A binder for this site on Ivy, the inhibitor of vertebrate lysozyme from Gammaproteobacteria, faces a surface of mixed chemistry. A tryptophan and an isoleucine lie among lysines, aspartates and polar amides, so covering the nonpolar groups risks stripping water from neighbours that need hydrogen bonds.

The target sequence is: MRILLFLFVVSSLPISAKTFEIRGFKNASQLIWDDNFKLHINEFFGSKSKQYFWANEKISDQVKAGFSGAPDQVKALGSNAYIVSACRHQSCDEKSAYITNGDLELFAIIAYHCENNSGEIEFCSDGQLVIFYKNVSAKDLLSNHLINWKDDHAPKAAVVFENIN

The starting design, an 87-residue minibinder, is: MNEEIREALKELLQAILDDDEDIDEVMSRLIEIAAESGISLEELLEIVESNREELLDLVDYDGEYFTKDFAVDFAVNGLEAAIKKNQ

Folding the sequences together gives this model.
């Protein structure tokens, strides 16, 4: 009896980092309707606040806003990497994206509201890509896909990396 | 399409177009009304897809960044997500 139970425990070892599986979804609209995807966004960002689409609000709420408008389809990028993106209801030039290869993940936004030298939000006509990472390996291995995505939508946008730990 | 479902669909589409914070609650209400009428999620999806033109006529929108077609598509994707969740 004890030997059989011990064998079953060994077979259940967890995987280190949790990512969200997006391959079963058609597009970003299906994802943002999914409570577990919204929960994953909340868990990734926690209660952290910063000024991106608007002043001093939870990053998670801003990222969700960028998934709530016109959706893109989930796309395969090769090497088990998949990307999905959408835009804001009020400004479809401002976008959110999620990329994962099953082991690693990044969130990103394209924002046309940038912080000036006084620390205030203002319109920035070139825009910025903000890549949110918790894992340096995710930043190093997946960011080029997000830079390519930025080049398709906002080619002049600067690239900014935000460690969300 | 029965009148209760029509009214619930109008409410959902208008909430989407108005960018209301309670869209998830409005979707849940639609699904409950359909269930009370003996209509499955799959049947509800087919009702929405088969009646697109009528649904476009039920709602008002004069904004710049959406279309009424977007609202119907977003609702369809919401019903598809609900079907997936039950599997």
């Amino acid at each position: 009896m004890r030997i059989l139970l011990f064998l079953f425990v060994v077979s259940s070892l967890p995987i280190s980092a949790k990512t969200f599986e997006i391959r079963g979804f058609k597009n970003a609209s299906q994802l943002i309707w999914d409570d577990n995807f919204k929960l994953h966004i909340n868990e990734f960002f926690g209660s952290k606040s910063k000024q991106y689409f608007w002043a001093n609000e939870k990053i998670s709420d801003q990222v969700k806003a960028g998934f709530s408008g016109a959706p893109d389809q989930v796309k395969a990028l090769g090497s088990n990497a998949y990307i999905v993106s959408a835009c804001r209801h009020q400004s479809c030039d401002e976008k959110s994206a999620y990329i994962t290869n099953g082991d690693l993940e990044l969130f990103a936004i394209i924002a046309y509201h940038c912080e000036n030298n006084s620390g205030e939000i203002e319109f920035c006509s070139d825009g910025q890509l903000v890549i949110f990472y918790k894992n340096v390996s995710a930043k190093d291995l997946l960011s080029n896909h997000l830079i390519n995505w930025k080049d398709d939508h906002a080619p002049k946008a600067a690239v900014v990396f935000e460690n969300i730990n | 399409m029965n009148e209760e479902i029509r009214e619930a669909l109008k409410e959902l589409l208008q909430a989407i177009l108005d960018d209301d914070e309670d869209i998830d609650e409005v979707m849940s209400r639609l699904i409950e009304i359909a269930a009370e009428s003996g209509i499955s999620l799959e049947e509800l999806l087919e009702i929405v897809e088969s009646n697109r033109e009528e649904l476009l006529d039920l709602v008002d929108y004069d904004g710049e960044y959406f279309t009424k077609d977007f609202a119907v598509d977003f609702a369809v994707n919401g019903l598809e997500a609900a079907i997936k969740k039950n599997q």

All structures and binding outcomes here are computational estimates, and none has been measured. Each trial makes one or two replacements in the binder and is compared with the current lead, the best design up to that point.

The first trial is Asp24→Ile/Lys84→His. Asp24, in helix 2, forms a salt bridge with Ivy's Lys38 while sitting near the like charge of its Asp35. Lys84, in helix 4, rests against target Gly24 and hydrogen-bonds to its backbone. The predicted effect on binding, judged against the starting design, is a large reduction. No reliable bound arrangement emerges, so although the loss of both polar links is a plausible cause, neither replacement can be singled out.

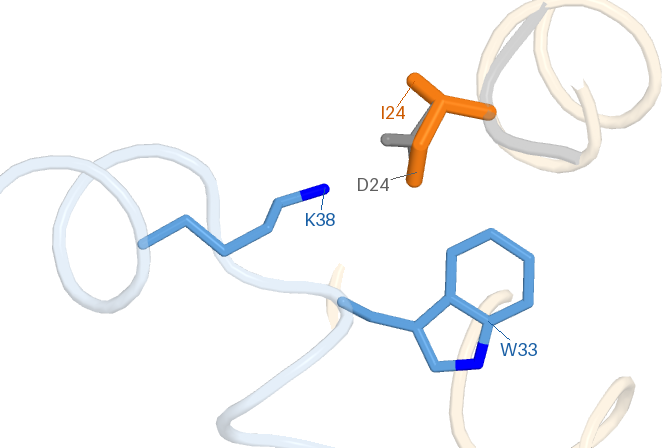
Asp24→Ile laid onto the earlier design's pose, with the old side chain gray, the new one orange, and target Trp33 and Lys38 blue. Only one of the repeated predictions is pictured each time, with dashes for its possible hydrogen bonds; the text counts only contacts that most of the models share.

Ala81→Tyr enlarges a helix 4 residue that lies against Ivy's Gln30. Relative to the current lead, it weakens the modelled association. The tyrosine reaches target Phe25, Trp33 and Asp34 and hydrogen-bonds to Asp34, but binder Phe70 loses contact with Ivy's His89. Accommodating the large ring may shift the binder at a cost elsewhere.

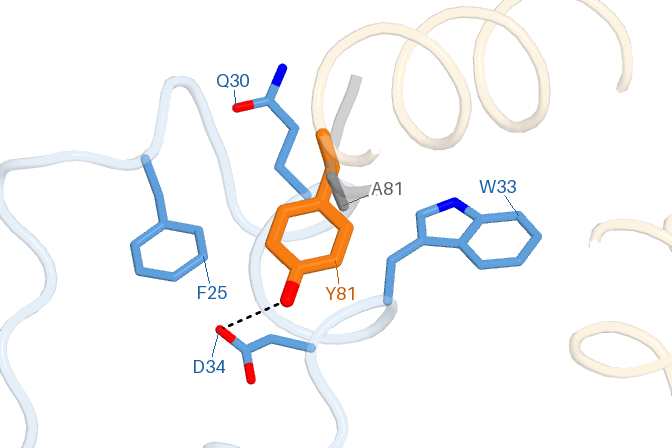
Ala81→Tyr with target Phe25, Gln30, Trp33 and Asp34.

Asn77→Phe changes a helix 4 amide that hydrogen-bonds to Ivy's Lys26 and Asn27 and sits against its Ser29 and Gln30. According to the prediction, this variant binds worse than the current lead. The ring touches target Asn27, Ser29 and Gln30, but both hydrogen bonds disappear, as does the contact of binder Phe70 with Ivy's His89. This polar patch probably needs a partner that can hydrogen-bond.

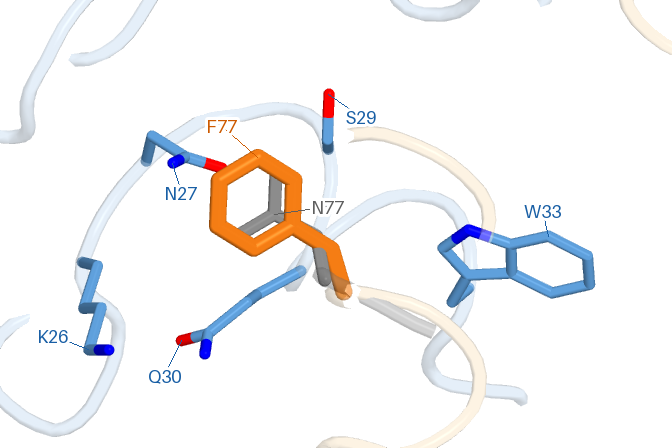
Asn77→Phe among target Lys26, Asn27, Ser29 and Gln30.

Asn77→Asp swaps the same amide, the partner of Ivy's Lys26 and Asn27, for a carboxylate of similar shape. The computed effect on binding is about neutral, and the lead keeps Asn77. The aspartate makes a salt bridge with target Lys26 and hydrogen bonds with target Asn27 and Ser29, though binder Phe70 again leaves Ivy's His89. Preserving the polar network likely explains why it is tolerated where phenylalanine is not.

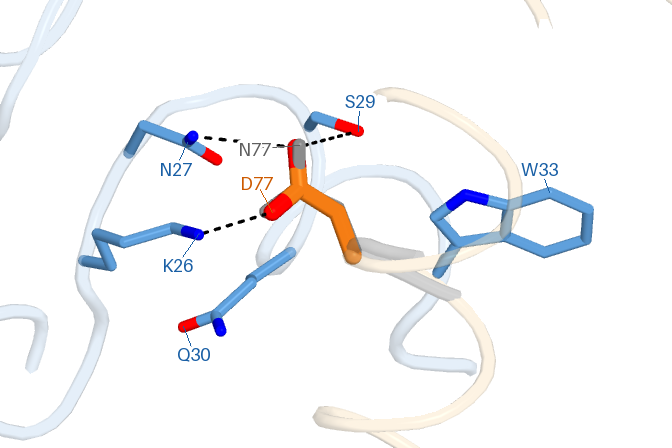
Asn77→Asp among target Lys26, Asn27, Ser29 and Gln30.

Asp19→Thr/Asp24→Glu alters a loop residue hydrogen-bonded to Ivy's Gln90 and lengthens the acid paired with its Lys38. Relative to the current lead, the pair greatly weakens the predicted association. The binder cannot be placed with confidence. Since glutamate keeps the charge, a negative residue at binder position 24 seems insufficient by itself, but either replacement could be responsible.

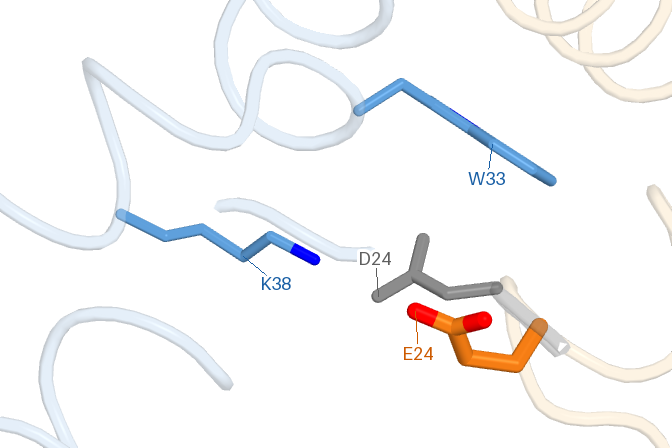
Asp24→Glu beside target Trp33 and Lys38.

Phe70→Tyr adds a hydroxyl to a helix 4 ring that lies on Ivy's Gly69, Ala70 and His89. The variant is predicted to bind worse than the current lead. Tyr70 holds no consistent contact with the target, perhaps because the longer side chain fits poorly where the phenylalanine sat.

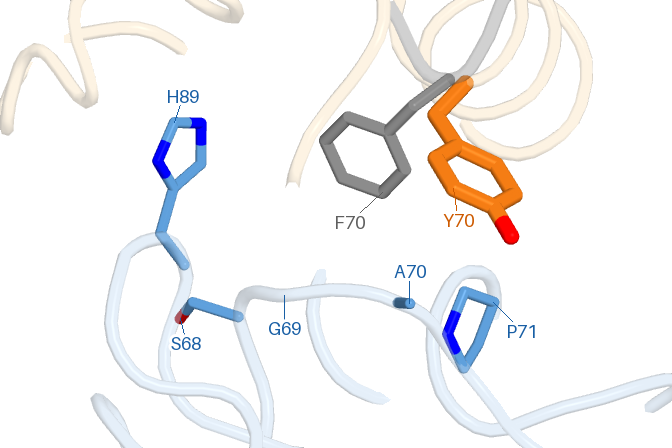
Phe70→Tyr near target Gly69, Ala70 and His89.

Phe74→Asn takes the ring from a helix 4 residue that nestles against Ivy's Ser29, Ile32 and Trp33 and has a backbone hydrogen bond with that tryptophan. Against the current lead, the expected effect is a reduction in binding. Asn74 keeps the backbone bond and adds another hydrogen bond to Trp33, while Ivy's His89 gains a bond from binder Asp19 and loses binder Phe70. The new polar links apparently cannot repay the lost nonpolar packing.

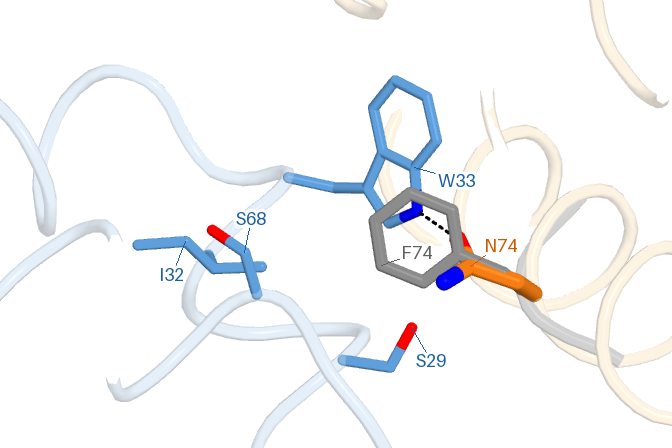
Phe74→Asn with target Ser29, Ile32 and Trp33.

Glu80→Ser shortens a helix 4 residue that forms a salt bridge with Ivy's Lys26 and a hydrogen bond with its Gln30. This weakens the computed association relative to the current lead. Serine only grazes Gln30, and binder Asn77 loses its own bond to Lys26, although binder Asp19 gains one to target His89. The long acid may hold the lysine in place for its neighbour.

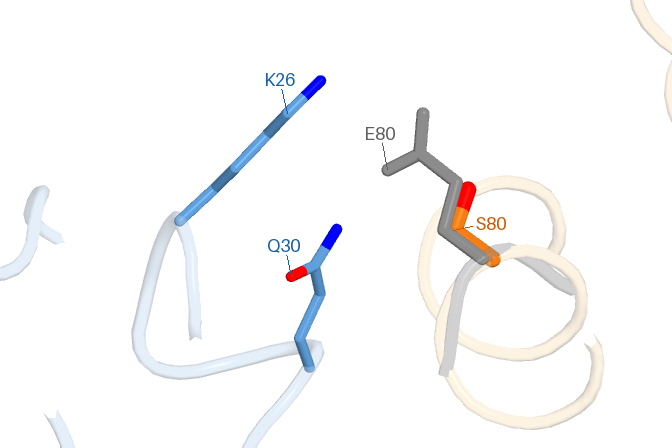
Glu80→Ser beside target Lys26 and Gln30.

Phe70→Asp puts a small acid in place of the ring lying on Ivy's Gly69, Ala70 and His89. According to the prediction, the variant binds better than the current lead, and Asp70 is carried forward. It has no persistent target contact, and binder Tyr65 draws back from Ivy's Gln90. The contacts do not explain the gain, particularly as tyrosine also gives up this patch and fares worse.

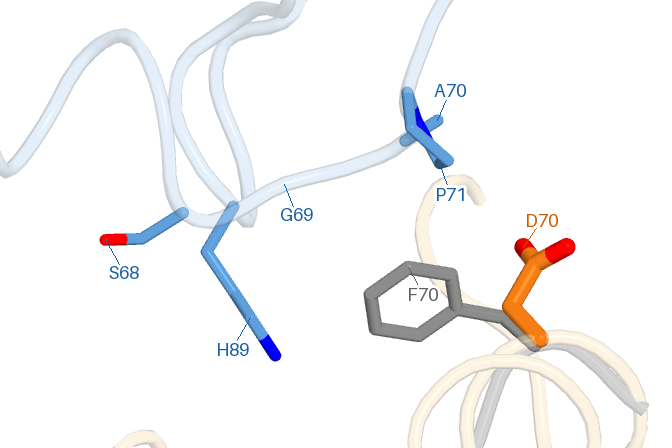
Phe70→Asp near target Gly69, Ala70 and His89.

Asp24→Tyr removes the charge that pairs with Ivy's Lys38 and lies close to its Asp35. The modelled effect on binding, judged against the new lead, is a reduction. Tyrosine leans on target Trp33 and hydrogen-bonds to the backbone of target Ile32. The salt bridge therefore seems worth more than these contacts, even with a like charge nearby.

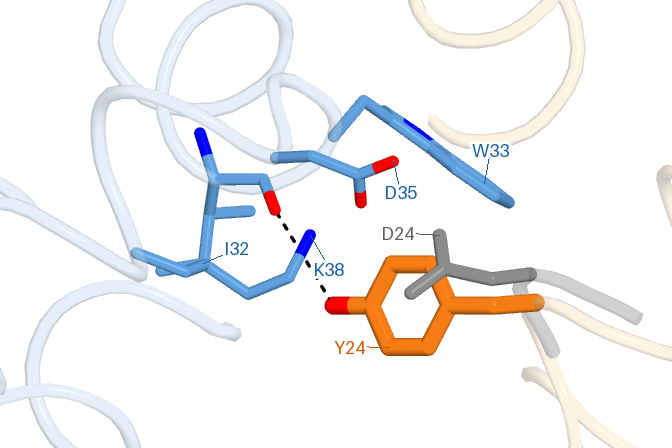
Asp24→Tyr with target Ile32, Trp33, Asp35 and Lys38.

Tyr61→Phe/Phe74→Pro removes a loop hydroxyl from a residue now hydrogen-bonded to Ivy's Gln90, along with the ring on its Ser29, Ile32 and Trp33. Relative to the current lead, the predicted association is far weaker. No dependable complex is obtained. Proline may distort helix 4 as well as remove packing, but its share cannot be separated from that of the other replacement.

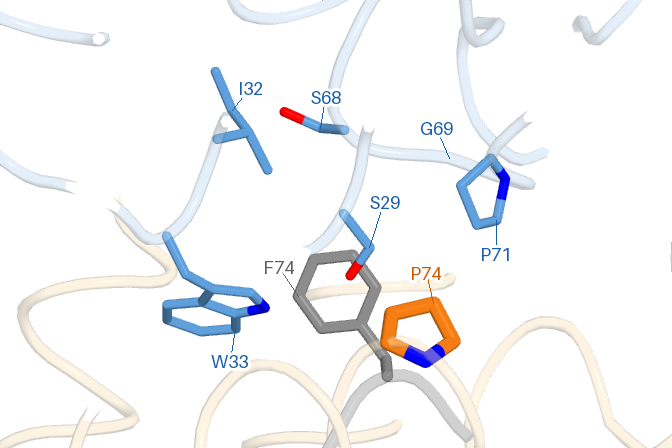
Phe74→Pro with target Ser29, Ile32 and Trp33.

Tyr65→Asp changes a loop residue that by now only brushes Ivy's Gln90. The variant is computed to bind better than the current lead, so Asp65 joins Asp70. The aspartate fits against target Gln90 and Cys92 and hydrogen-bonds to the backbone of that cysteine. A short carboxylate is a good acceptor for a backbone NH, which probably suits this loop better than a loosely engaged ring.

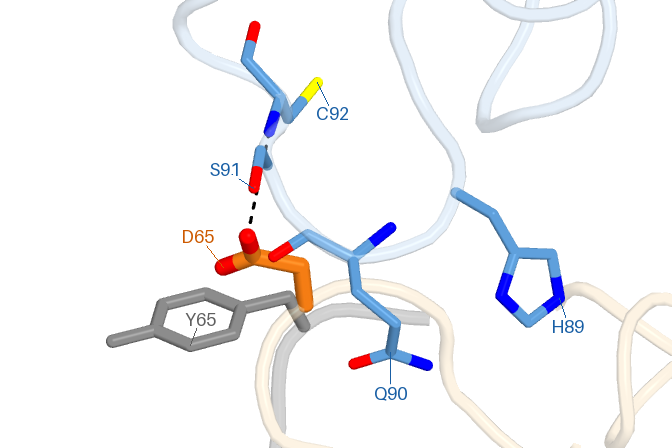
Tyr65→Asp beside target His89, Gln90, Ser91 and Cys92.

Phe74→Gln/Glu80→Asp replaces the ring on Ivy's Ser29, Ile32 and Trp33 and shortens the acid bonded to its Lys26 and Gln30. The predicted effect on binding is a large reduction from the current lead. Gln74 retains only the packing and backbone bond with target Trp33, while Asp80 makes no salt bridge and scarcely reaches target Gln30. Both losses may contribute, in line with the earlier single replacements at these positions.

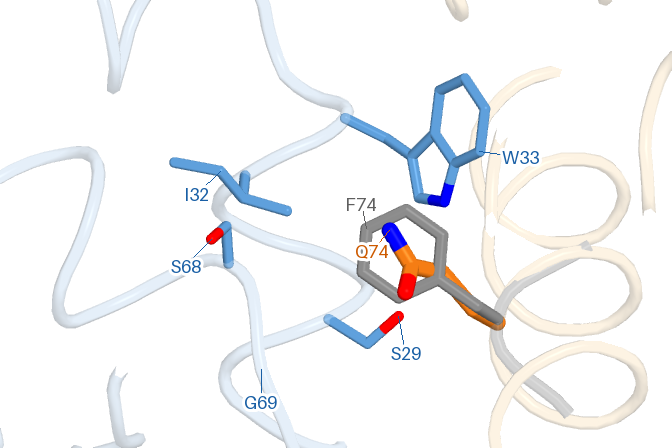
Phe74→Gln with target Ser29, Ile32 and Trp33.

Met27→Trp/Phe66→Ile changes a helix 2 residue resting on Ivy's Trp33 and a loop ring against its Gly69 and His89. Relative to the current lead, this sharply weakens the modelled association. The binder's position is too uncertain for contacts to be read. Crowding by the new tryptophan and poorer coverage by the branched isoleucine are both possible.

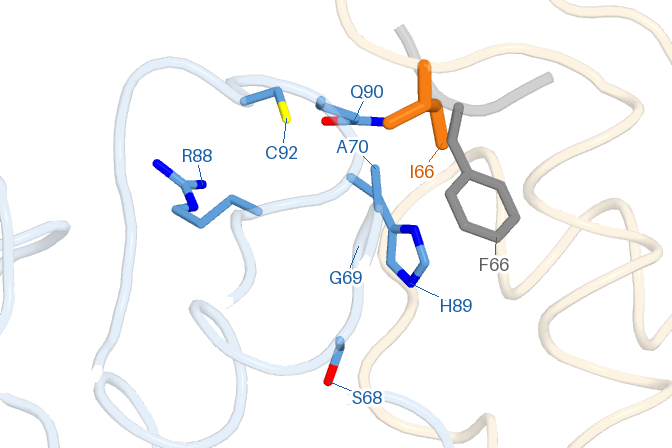
Phe66→Ile near target Gly69, His89 and Gln90.

Asp20→Ile makes a loop position hydrophobic where the aspartate has no regular contact with Ivy. According to the prediction, the variant binds far worse than the current lead. Ile20 merely skims target His89, which does not explain so large a drop. An effect on the binder's own loop is one possibility.

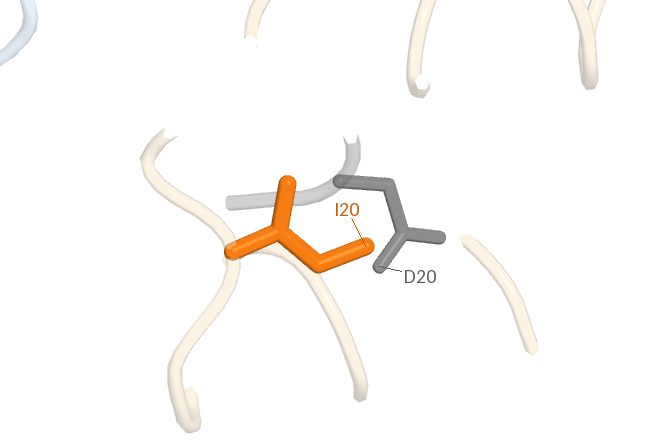
Asp20→Ile, with no target residue close enough to be drawn.

Phe66→Tyr/Lys84→Arg makes conservative changes to the ring on Ivy's Gly69 and His89 and to the lysine bonded to the backbone of its Gly24. The expected effect on binding is roughly neutral, and the current lead stays. Both new residues preserve those contacts, and Arg84 adds a hydrogen bond to target Gln30, while binder Asp65 loses its packing against target Cys92. Similar chemistry seems to be tolerated, though opposing effects could also cancel.

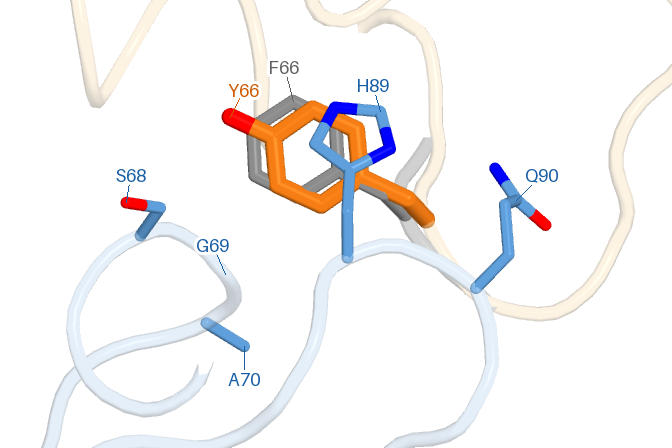
Phe66→Tyr near target Gly69, His89 and Gln90.

Asp20→Ile/Ala81→Val changes the loop aspartate that has no regular target partner and the helix 4 alanine that now only just meets Ivy's Gln30. Relative to the current lead, the pair strengthens the predicted association, and both are kept. Val81 sits against target Gln30 and Trp33, binder Asn77 gains a hydrogen bond to target Ser29, and Ile20 makes no lasting contact. Because Asp20→Ile alone does far worse on the same lead, the credit appears to go to valine, which may fill a gap too small for tyrosine. Valine is not tested without Ile20.

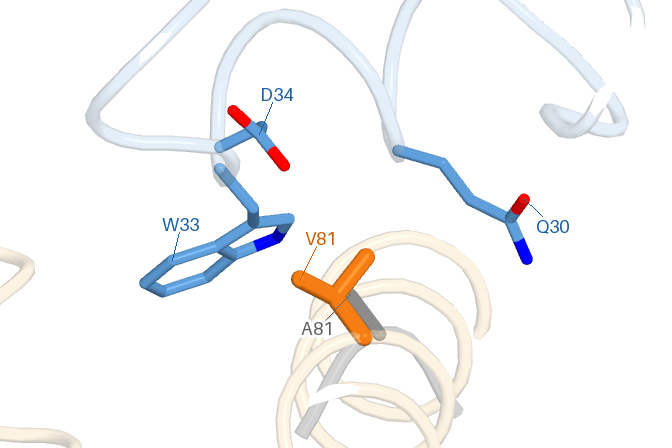
Ala81→Val with target Gln30, Trp33 and Asp34.

The best design overall carries Asp20→Ile/Tyr65→Asp/Phe70→Asp/Ala81→Val. It is predicted to bind far better than the starting design, with a confidently modelled interface.

Its sequence is: MNEEIREALKELLQAILDDIEDIDEVMSRLIEIAAESGISLEELLEIVESNREELLDLVDYDGEDFTKDDAVDFAVNGLEVAIKKNQ

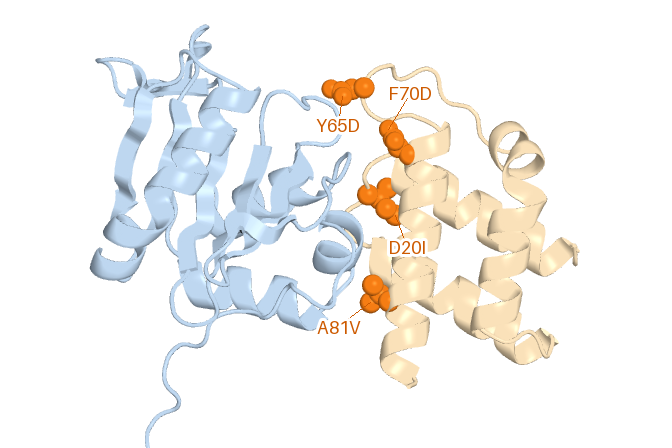
The whole final complex, with the target pale blue, the binder pale orange and the side chains that differ from the start as orange spheres.

The predictions favor a binder that surrounds Ivy's Trp33 with nonpolar side chains: Ile23 and Met27 from helix 2, and Phe74 and a modestly sized Val81 from helix 4. Around that core they favor polar partners with suitable reach. Binder position 77 takes asparagine or aspartate for target Lys26, Asn27 and Ser29, position 80 glutamate for target Lys26 and Gln30, and position 24 aspartate for target Lys38. Lysine or arginine at binder position 84 reaches the backbone of Ivy's Gly24, and binder Lys85, never varied, pairs with its Asp35.

Along Ivy's loop from His89 to Cys92, the favored arrangement has a short acceptor at binder position 65 and an aromatic ring at 66, with further contacts from binder Ile16, Asp19 and Tyr61. Aspartate is preferred to either ring tried at binder position 70, for reasons the contacts leave open, and Ile20 should not be copied as a benefit in itself. The predictions argue against a polar residue at binder position 74, a short side chain at 80, and bulky aromatics at 24, 77 or 81, even where these make new contacts.